# Mutating a nanobody against an FtsZ C-terminal domain protein

The starting design is a 124-residue nanobody that lies along a strand and neighbouring helices of its target, the cell division protein FtsZ C-terminal domain-containing protein from Arcobacteraceae.

Target sequence: MSLDTAKNDLQDLQTILSKIGRVAGYVKVFNVEDNITSDIQKEFSNEVKSAKGIYLEFEILPTSSIVAVNDVMCFINNNIDENCEVIFTTQTNEDLPQNSIKCKILFTGLV

Starting nanobody: QLQLVESGGGLVQAGGSLRLSCTASGRALTMGWFRQGPGKEREFVASISWSGGTIYYADSVKGRFTISRDNAKNTLYLQMNSLKSEDTAVYYCAKIRTFSGPIPPDSPNFVNVWGKGTRVTVSS

The predicted pose of the binder on its target:
């Protein structure tokens, strides 16, 4: 991550973290064949609709396809409130098990 | 609700320059410009992060257009130099979802808020 990228992430994160309200989320490791969108819907259906801020980060192997990541990002983008600020981030992690994706999601500004 | 108001469009000769402005009614993290030419779909032009540290340009405008912003005034700019007839379009200011990584910000599907547009006509 370049210095400029780090500065962006910090300022953008401050915007998400400054939303007044409850917070929820998880860090979870999935197999690439899992339906990550369905898991988020099961755990956070109300939060997706009502959050004022969302931070979504995927860690993937350097050789991984991004199709599953794109599917989740499109789902979040299409289902959040128009005033919700959202940050999507993808990073590589060489230490992940084969065929796995690590998902970090934080919802802020919950009622 | 966030409001985006563009200005600075007009008629300009090929090879000329024009500067577009967009005033936002409040803070917006990632902002950018899209354009729609006659009979075409809306296409990405440029985007800039809040800090100005992450900037993207469409290949068709690289080297000719410069995006910038003034956060104290909530204003986004697009400096357009070496204009060509194919740059003729309605230019839209946009608040775009912030992302880092391999997903490019260039899809209209990731636009959160659109401005109403300002027309740029480049004559030969």
């Amino acid at each position: 991550m370049s210095l400029d990228t780090a500065k962006n992430d910090l300022q953008d994160l401050q915007t998400i973290l400054s939303k007044i309200g409850r917070v929820a989320g998880y860090v979870k490791v999935f197999n690439v064949e899992d339906n990550i969108t369905s898991d988020i819907q099961k755990e956070f259906s109300n939060e997706v609709k009502s959050a004022k801020g969302i931070y979504l980060e995927f860690e993937i192997l350097p050789t991984s396809s991004i199709v599953a990541v794109n599917d989740v990002m499109c789902f979040i983008n299409n289902n959040i409130d128009e005033n919700c600020e959202v940050i999507f981030t993808t990073q590589t992690n060489e230490d992940l098990p084969q065929n796995s994706i690590k998902c970090k999601i934080l919802f802020t500004g919950l009622v | 609700q966030l409001q985006l108001v563009e200005s600075g469009g007009g008629l300009v000769q090929a090879g000329g320059s024009l500067r577009l402005s967009c005033t936002a009614s409040g803070r917006a993290l990632t902002m950018g410009w899209f354009r729609q030419g006659p009979g075409k779909e809306r296409e990405f032009v440029a985007s800039i992060s809040w800090s100005g540290g992450t900037i993207y340009y469409a290949d068709s405008v690289k080297g000719r257009f410069t995006i910038s912003r003034d956060n104290a005034k909530n204003t986004l700019y697009l400096q357009m130099n070496s204009l060509k007839s194919e740059d003729t379009a309605v230019y839209y200011c946009a608040k775009i979802r912030t992302f880092s990584g391999p997903i490019p910000p260039d899809s209209p599907n990731f636009v959160n808020v659109w401005g109403k547009g300002t027309r740029v006509t480049v004559s030969s």

Numbering runs sequentially along each chain, not by an antibody scheme, and residues belong to the nanobody unless marked as the target's. In the third binding loop, CDR3, T98 and S100 form backbone hydrogen bonds with the strand carrying target F88 and T90, while R97 and F110 both meet target N77 and F88. In CDR1, R27 and L29 reach the helix bearing target T15.

All structures and binding effects here come from computer predictions, not experiments. Each mutant is made from, and compared with, the best design so far, called the template.

## 1. R97S

What happens when R97S puts a small serine in place of a CDR3 arginine?

Result: Predicted binding is much stronger, and this mutant becomes the template. Serine keeps the hydrogen bond to target N77 and the contacts with target V86 and F88, giving up target I80 and C84. The nanobody shifts, and K95 trades its salt bridge with target E85 for hydrogen bonds to the backbone of target E82 and C84. The smaller residue may let the loop settle more comfortably.

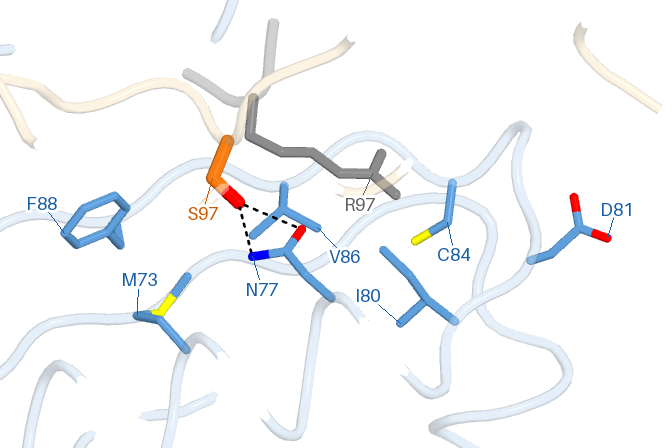
R97S near target N77, V86 and F88, with the old side chain gray, the new one orange and target residues blue. Throughout, dashed lines are the polar contacts of just the one model drawn; only those that persist from model to model count as bonds in the text.

## 2. S97N and S100N

How do two asparagines in CDR3, S97N and S100N, fare?

Result: The mutant is predicted to bind worse, so the template stays. Both positions keep their partners, while N97 adds target M73 and N100 adds target D9. Elsewhere, N112 loses its hydrogen bond to the backbone of target N77. These contacts do not clearly explain the decline.

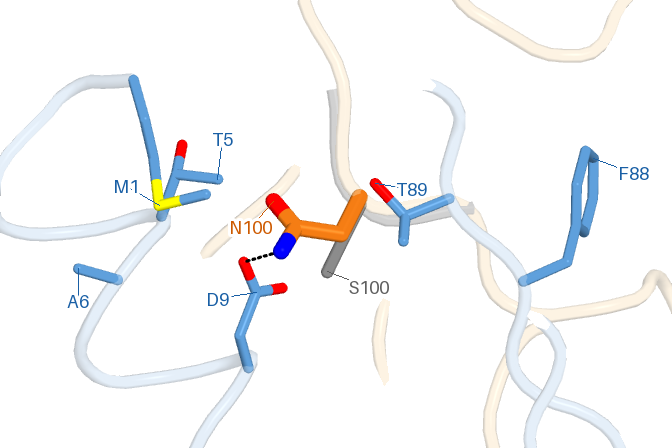
S100N beside target D9, F88 and T89.

## 3. S97M and N109Q

What comes of lengthening two side chains with S97M and N109Q?

Result: The modelled interaction gets weaker, and neither mutation is kept. Methionine reaches target M73 but loses serine's hydrogen bond to target N77, and both it and F110 lose contact with target F88. Q109 still rests against target C74. The losses around position 97 are a plausible cause, though the two mutations cannot be separated.

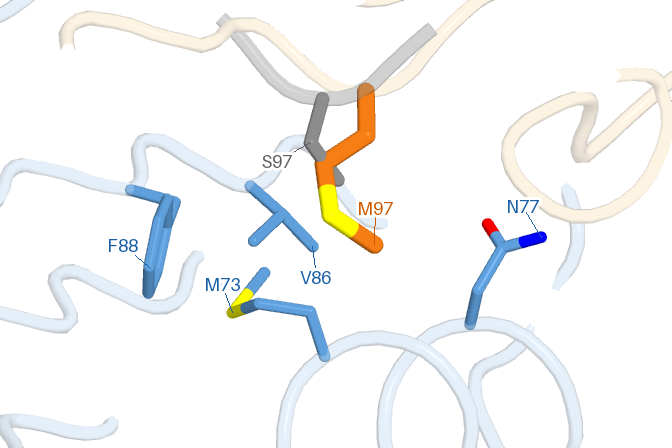
S97M among target M73, N77, V86 and F88.

## 4. T98V

Does it matter if T98V exchanges a hydroxyl for a methyl group?

Result: The mutation is predicted to impair binding greatly and is dropped. T98 pairs its backbone with target V86 and F88 and leans on target I87, whereas V98 only lies against target F88. Although the two residues are similar in shape, threonine's hydroxyl may support the loop conformation needed for strand pairing.

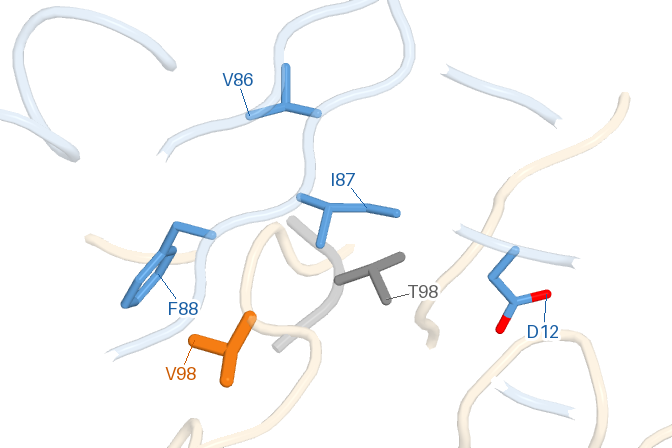
T98V next to target V86, I87 and F88.

## 5. F99Y and F110Y

What follows when F99Y and F110Y add a hydroxyl to each of two aromatic rings?

Result: The pair is predicted to improve binding and enters the template. Both rings keep their partners: target F88 and T89 for position 99, target M73 and F88 for position 110. Y99 adds a hydrogen bond to target T90, and Y110 adds one to target N70. Tyrosine seems to suit a hydrophobic patch with a polar rim, though either mutation could account for the gain.

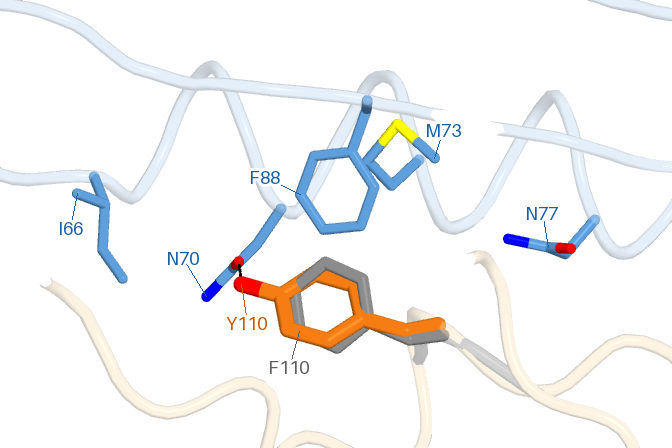
F110Y with target N70, M73 and F88.

## 6. V111K

How does the design respond to V111K, a positive charge late in CDR3?

Result: Predicted binding is far weaker, and valine stays. V111 only grazes target N77, and the lysine mutant cannot be placed reliably, so contacts offer no explanation. Valine may help to hold the loop in shape.

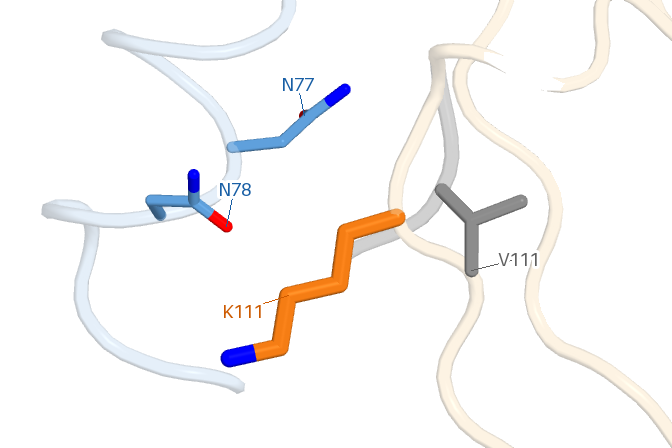
V111K near target N77 and N78.

## 7. S97F and Y110F

What do two phenylalanines, introduced by S97F and Y110F, do?

Result: The mutant is predicted to bind much worse and is set aside. F97 spreads onto target M73 and I80 but loses the hydrogen bond to target N77, while F110 loses the one to target N70. N112 also comes away from target N77 and I80, suggesting that a bulky residue at 97 crowds it out.

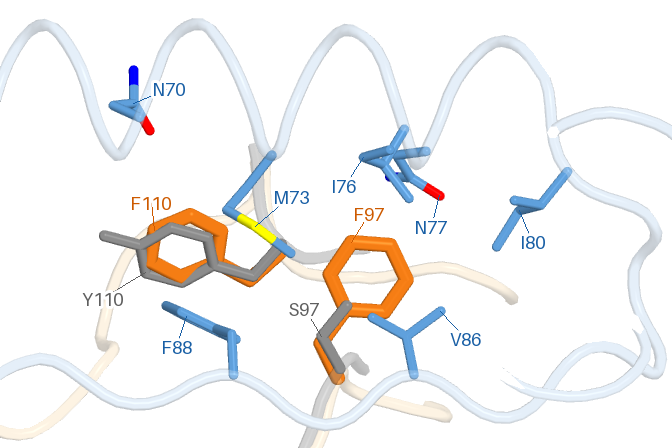
S97F and Y110F among target N70, M73, N77, I80 and F88.

## 8. K95N and S100L

What if K95N removes a charge while S100L adds a hydrophobic side chain?

Result: The modelled interaction gets much weaker, leaving the template unchanged. N95 loses lysine's hydrogen bonds to the backbone of target E82 and C84, probably for lack of reach. L100 keeps its backbone bonds and contacts target D9, L13 and I87, but gives up serine's hydrogen bond to target D9. The nanobody also shifts, and L29 leaves target T15.

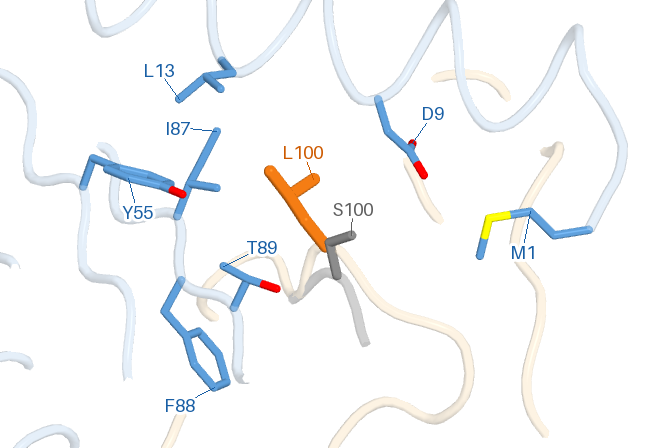
S100L beside target D9, L13 and I87.

## 9. R27Y and P102N

How does R27Y in CDR1 combine with P102N in CDR3?

Result: Predicted binding is weaker, so both are discarded. The hydrogen bond from R27 to target T15 disappears, and tyrosine merely brushes target E85. P102 has only marginal contact with target T90, and N102 finds no lasting partner. Y99 no longer rests on target T90, perhaps because the loop is looser without proline.

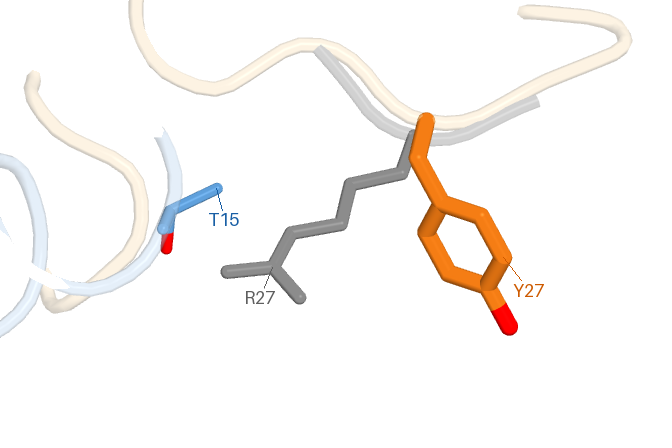
R27Y with target T15.

## 10. Y110N and N112Q

What is the effect of Y110N and N112Q, which shrink one side chain and extend another?

Result: Together they are predicted to impair binding severely, and the template stands. N110 only skims target M73, N77 and F88, and the hydrogen bond to target N70 is gone. Q112 still meets target N77 and I80. Losing the aromatic ring looks like the greater cost, although this mutant does not isolate it.

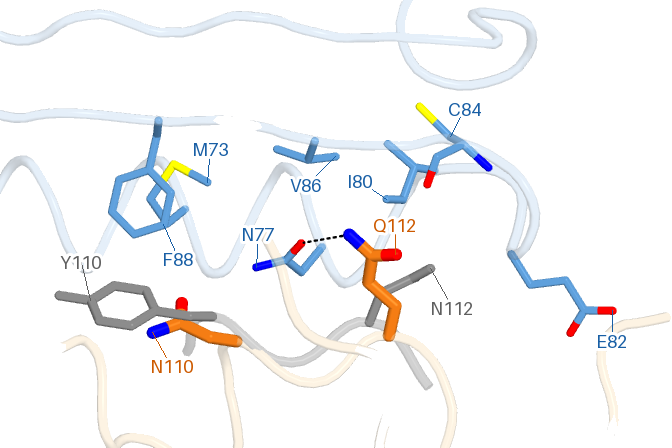
Y110N and N112Q near target M73, N77, I80 and F88.

## 11. L29T and G53R

What changes with L29T in CDR1 and G53R in CDR2?

Result: This mutant is predicted to bind worse and is not carried forward. Leucine spans target D12 and T15 on a helix and target E85 on the strand, whereas threonine only hydrogen-bonds to target E85. G53 scarcely reaches target N8, and arginine makes no consistent contact. The lost link between helix and strand may explain the decline.

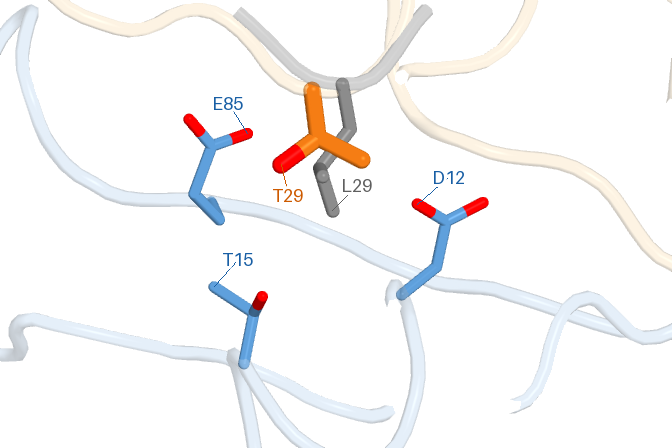
L29T among target D12, T15 and E85.

## 12. I103Y and N109D

Where do I103Y and N109D, adding a ring and a negative charge to CDR3, lead?

Result: The modelled interaction gets stronger, making this the new template. I103 meets only target I66, while Y103 also covers target I60 and T90. D109 keeps the backbone hydrogen bonds to target C74 and N77 and adds contact with target N70. S100 gains backbone pairing with target T90. Broader coverage and longer strand pairing may both help, but neither mutation is tested alone.

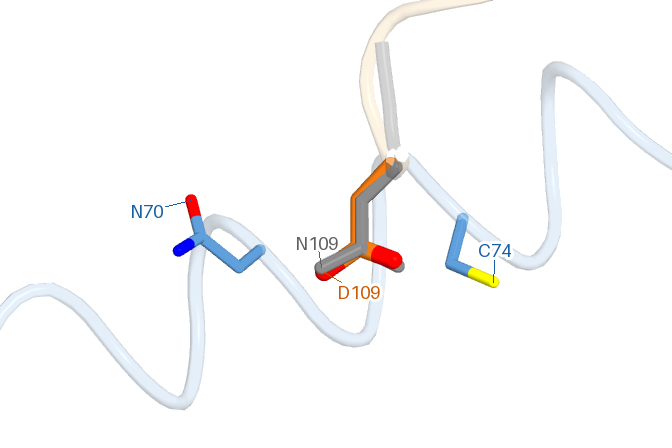
N109D beside target N70 and C74.

## 13. S100R

What does S100R, a long, positively charged side chain in CDR3, bring?

Result: Predicted binding is about the same, and the template keeps serine. Arginine preserves the backbone pairing with target F88 and T90 and adds a salt bridge to target D9. The cost of ordering and desolvating a flexible, charged side chain may cancel that attraction.

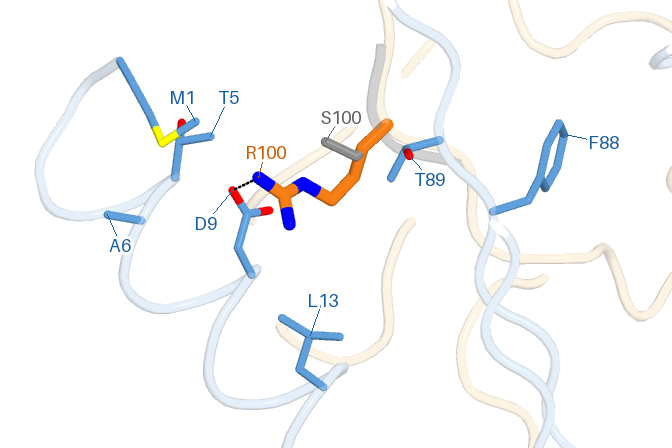
S100R near target D9, F88 and T89.

## 14. L29P and K95H

How do L29P in CDR1 and K95H at the base of CDR3 turn out?

Result: The mutant is predicted to bind far worse, so neither is adopted. Proline keeps contact with target E85 but loses target D12 and T15. Histidine hardly reaches target E82 and C84, whose backbones accept hydrogen bonds from lysine. Two anchors appear to loosen at once.

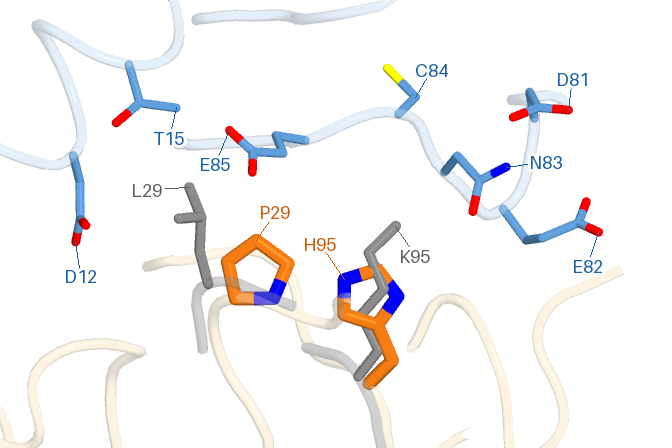
L29P and K95H with target D12, T15, E82, C84 and E85.

## 15. S97N and D109F

What happens when S97N is paired with the aromatic mutation D109F?

Result: The modelled interaction weakens, and the template is retained. N97 again keeps serine's partners and adds target M73. F109 stays against target N70 and C74 but loses its backbone pairing with the latter. Y110 and N112 both lose hydrogen bonds to target N77. The N112 loss also occurs in mutant 2, hinting that asparagine at 97 disturbs this corner.

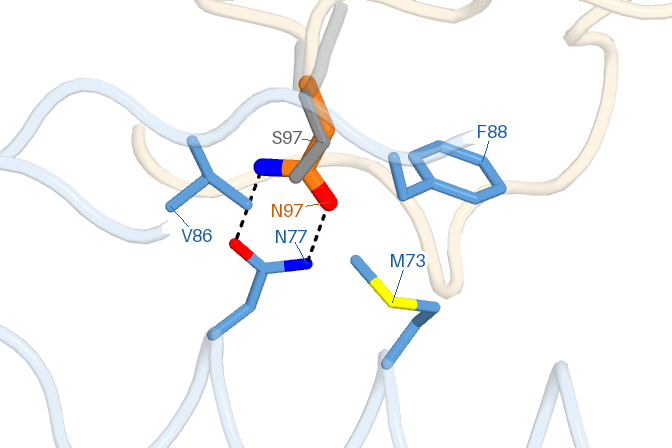
S97N among target M73, N77, V86 and F88.

## 16. R27N and G101K

What if R27N takes a positive charge from CDR1 and G101K adds one to CDR3?

Result: Predicted binding is much weaker, and both are rejected. N27 loses arginine's hydrogen bond to target T15. Where glycine has little contact, K101 lies against target T89 and T90, but S100 loses its backbone pairing with target T90, and Y103 leaves target I60 and T90. Glycine may permit a turn that positions these neighbours.

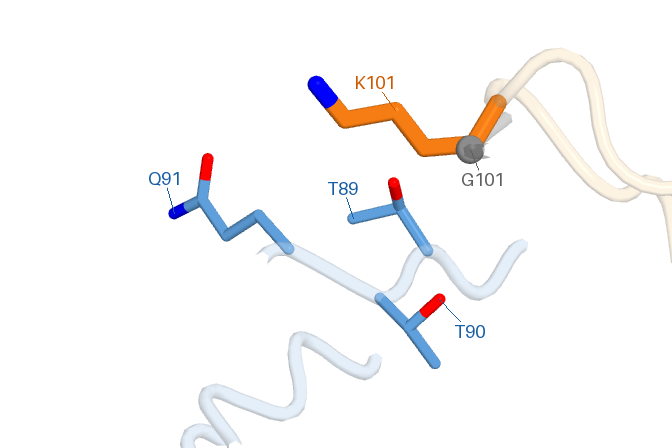
G101K beside target T89, T90 and Q91.

## The final design

The best design is mutant 12, which carries R97S, F99Y, I103Y, N109D and F110Y. It is predicted to bind far better than the starting nanobody, and its interface is modelled with confidence.

Final nanobody: QLQLVESGGGLVQAGGSLRLSCTASGRALTMGWFRQGPGKEREFVASISWSGGTIYYADSVKGRFTISRDNAKNTLYLQMNSLKSEDTAVYYCAKISTYSGPYPPDSPDYVNVWGKGTRVTVSS

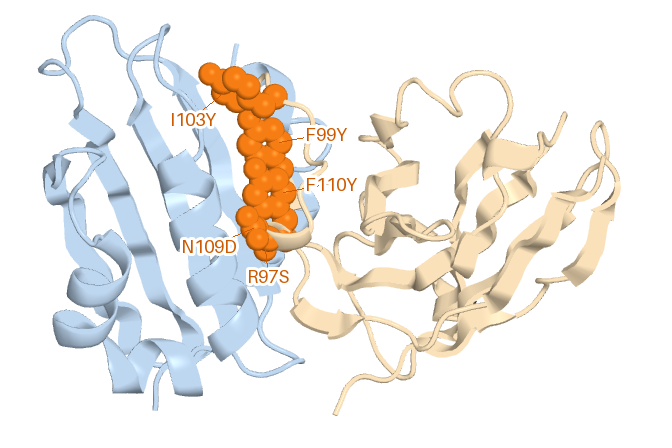
The final complex, with the target pale blue, the nanobody pale orange and the side chains that differ from the start as orange spheres.

## What this target wants from a binder

The predictions favor a CDR3 that pairs its backbone with target V86, F88 and T90 through positions 98 and 100. Threonine is strongly preferred to valine at 98, while 100 accepts serine or arginine. At 97 they favor a small serine that hydrogen-bonds to target N77. Every design with a larger residue there fares worse than its serine counterpart, although only arginine is compared in isolation.

Paired mutations give less certain guidance on the rest. They favor tyrosines at 99, 103 and 110, covering target I60, I66, M73 and F88 and reaching the polar target residues N70 and T90, along with aspartate at 109. They also favor keeping lysine at 95 for the backbone of target E82 and C84, leucine at 29 between helix and strand, arginine at 27 for target T15, and asparagine at 112 for target N77.

The predictions argue against shortening these anchors, removing the ring at 110, or putting lysine in place of G101 or V111. Extra contacts alone are a poor guide: the additions they favor leave the strand pairing and the main polar anchors intact.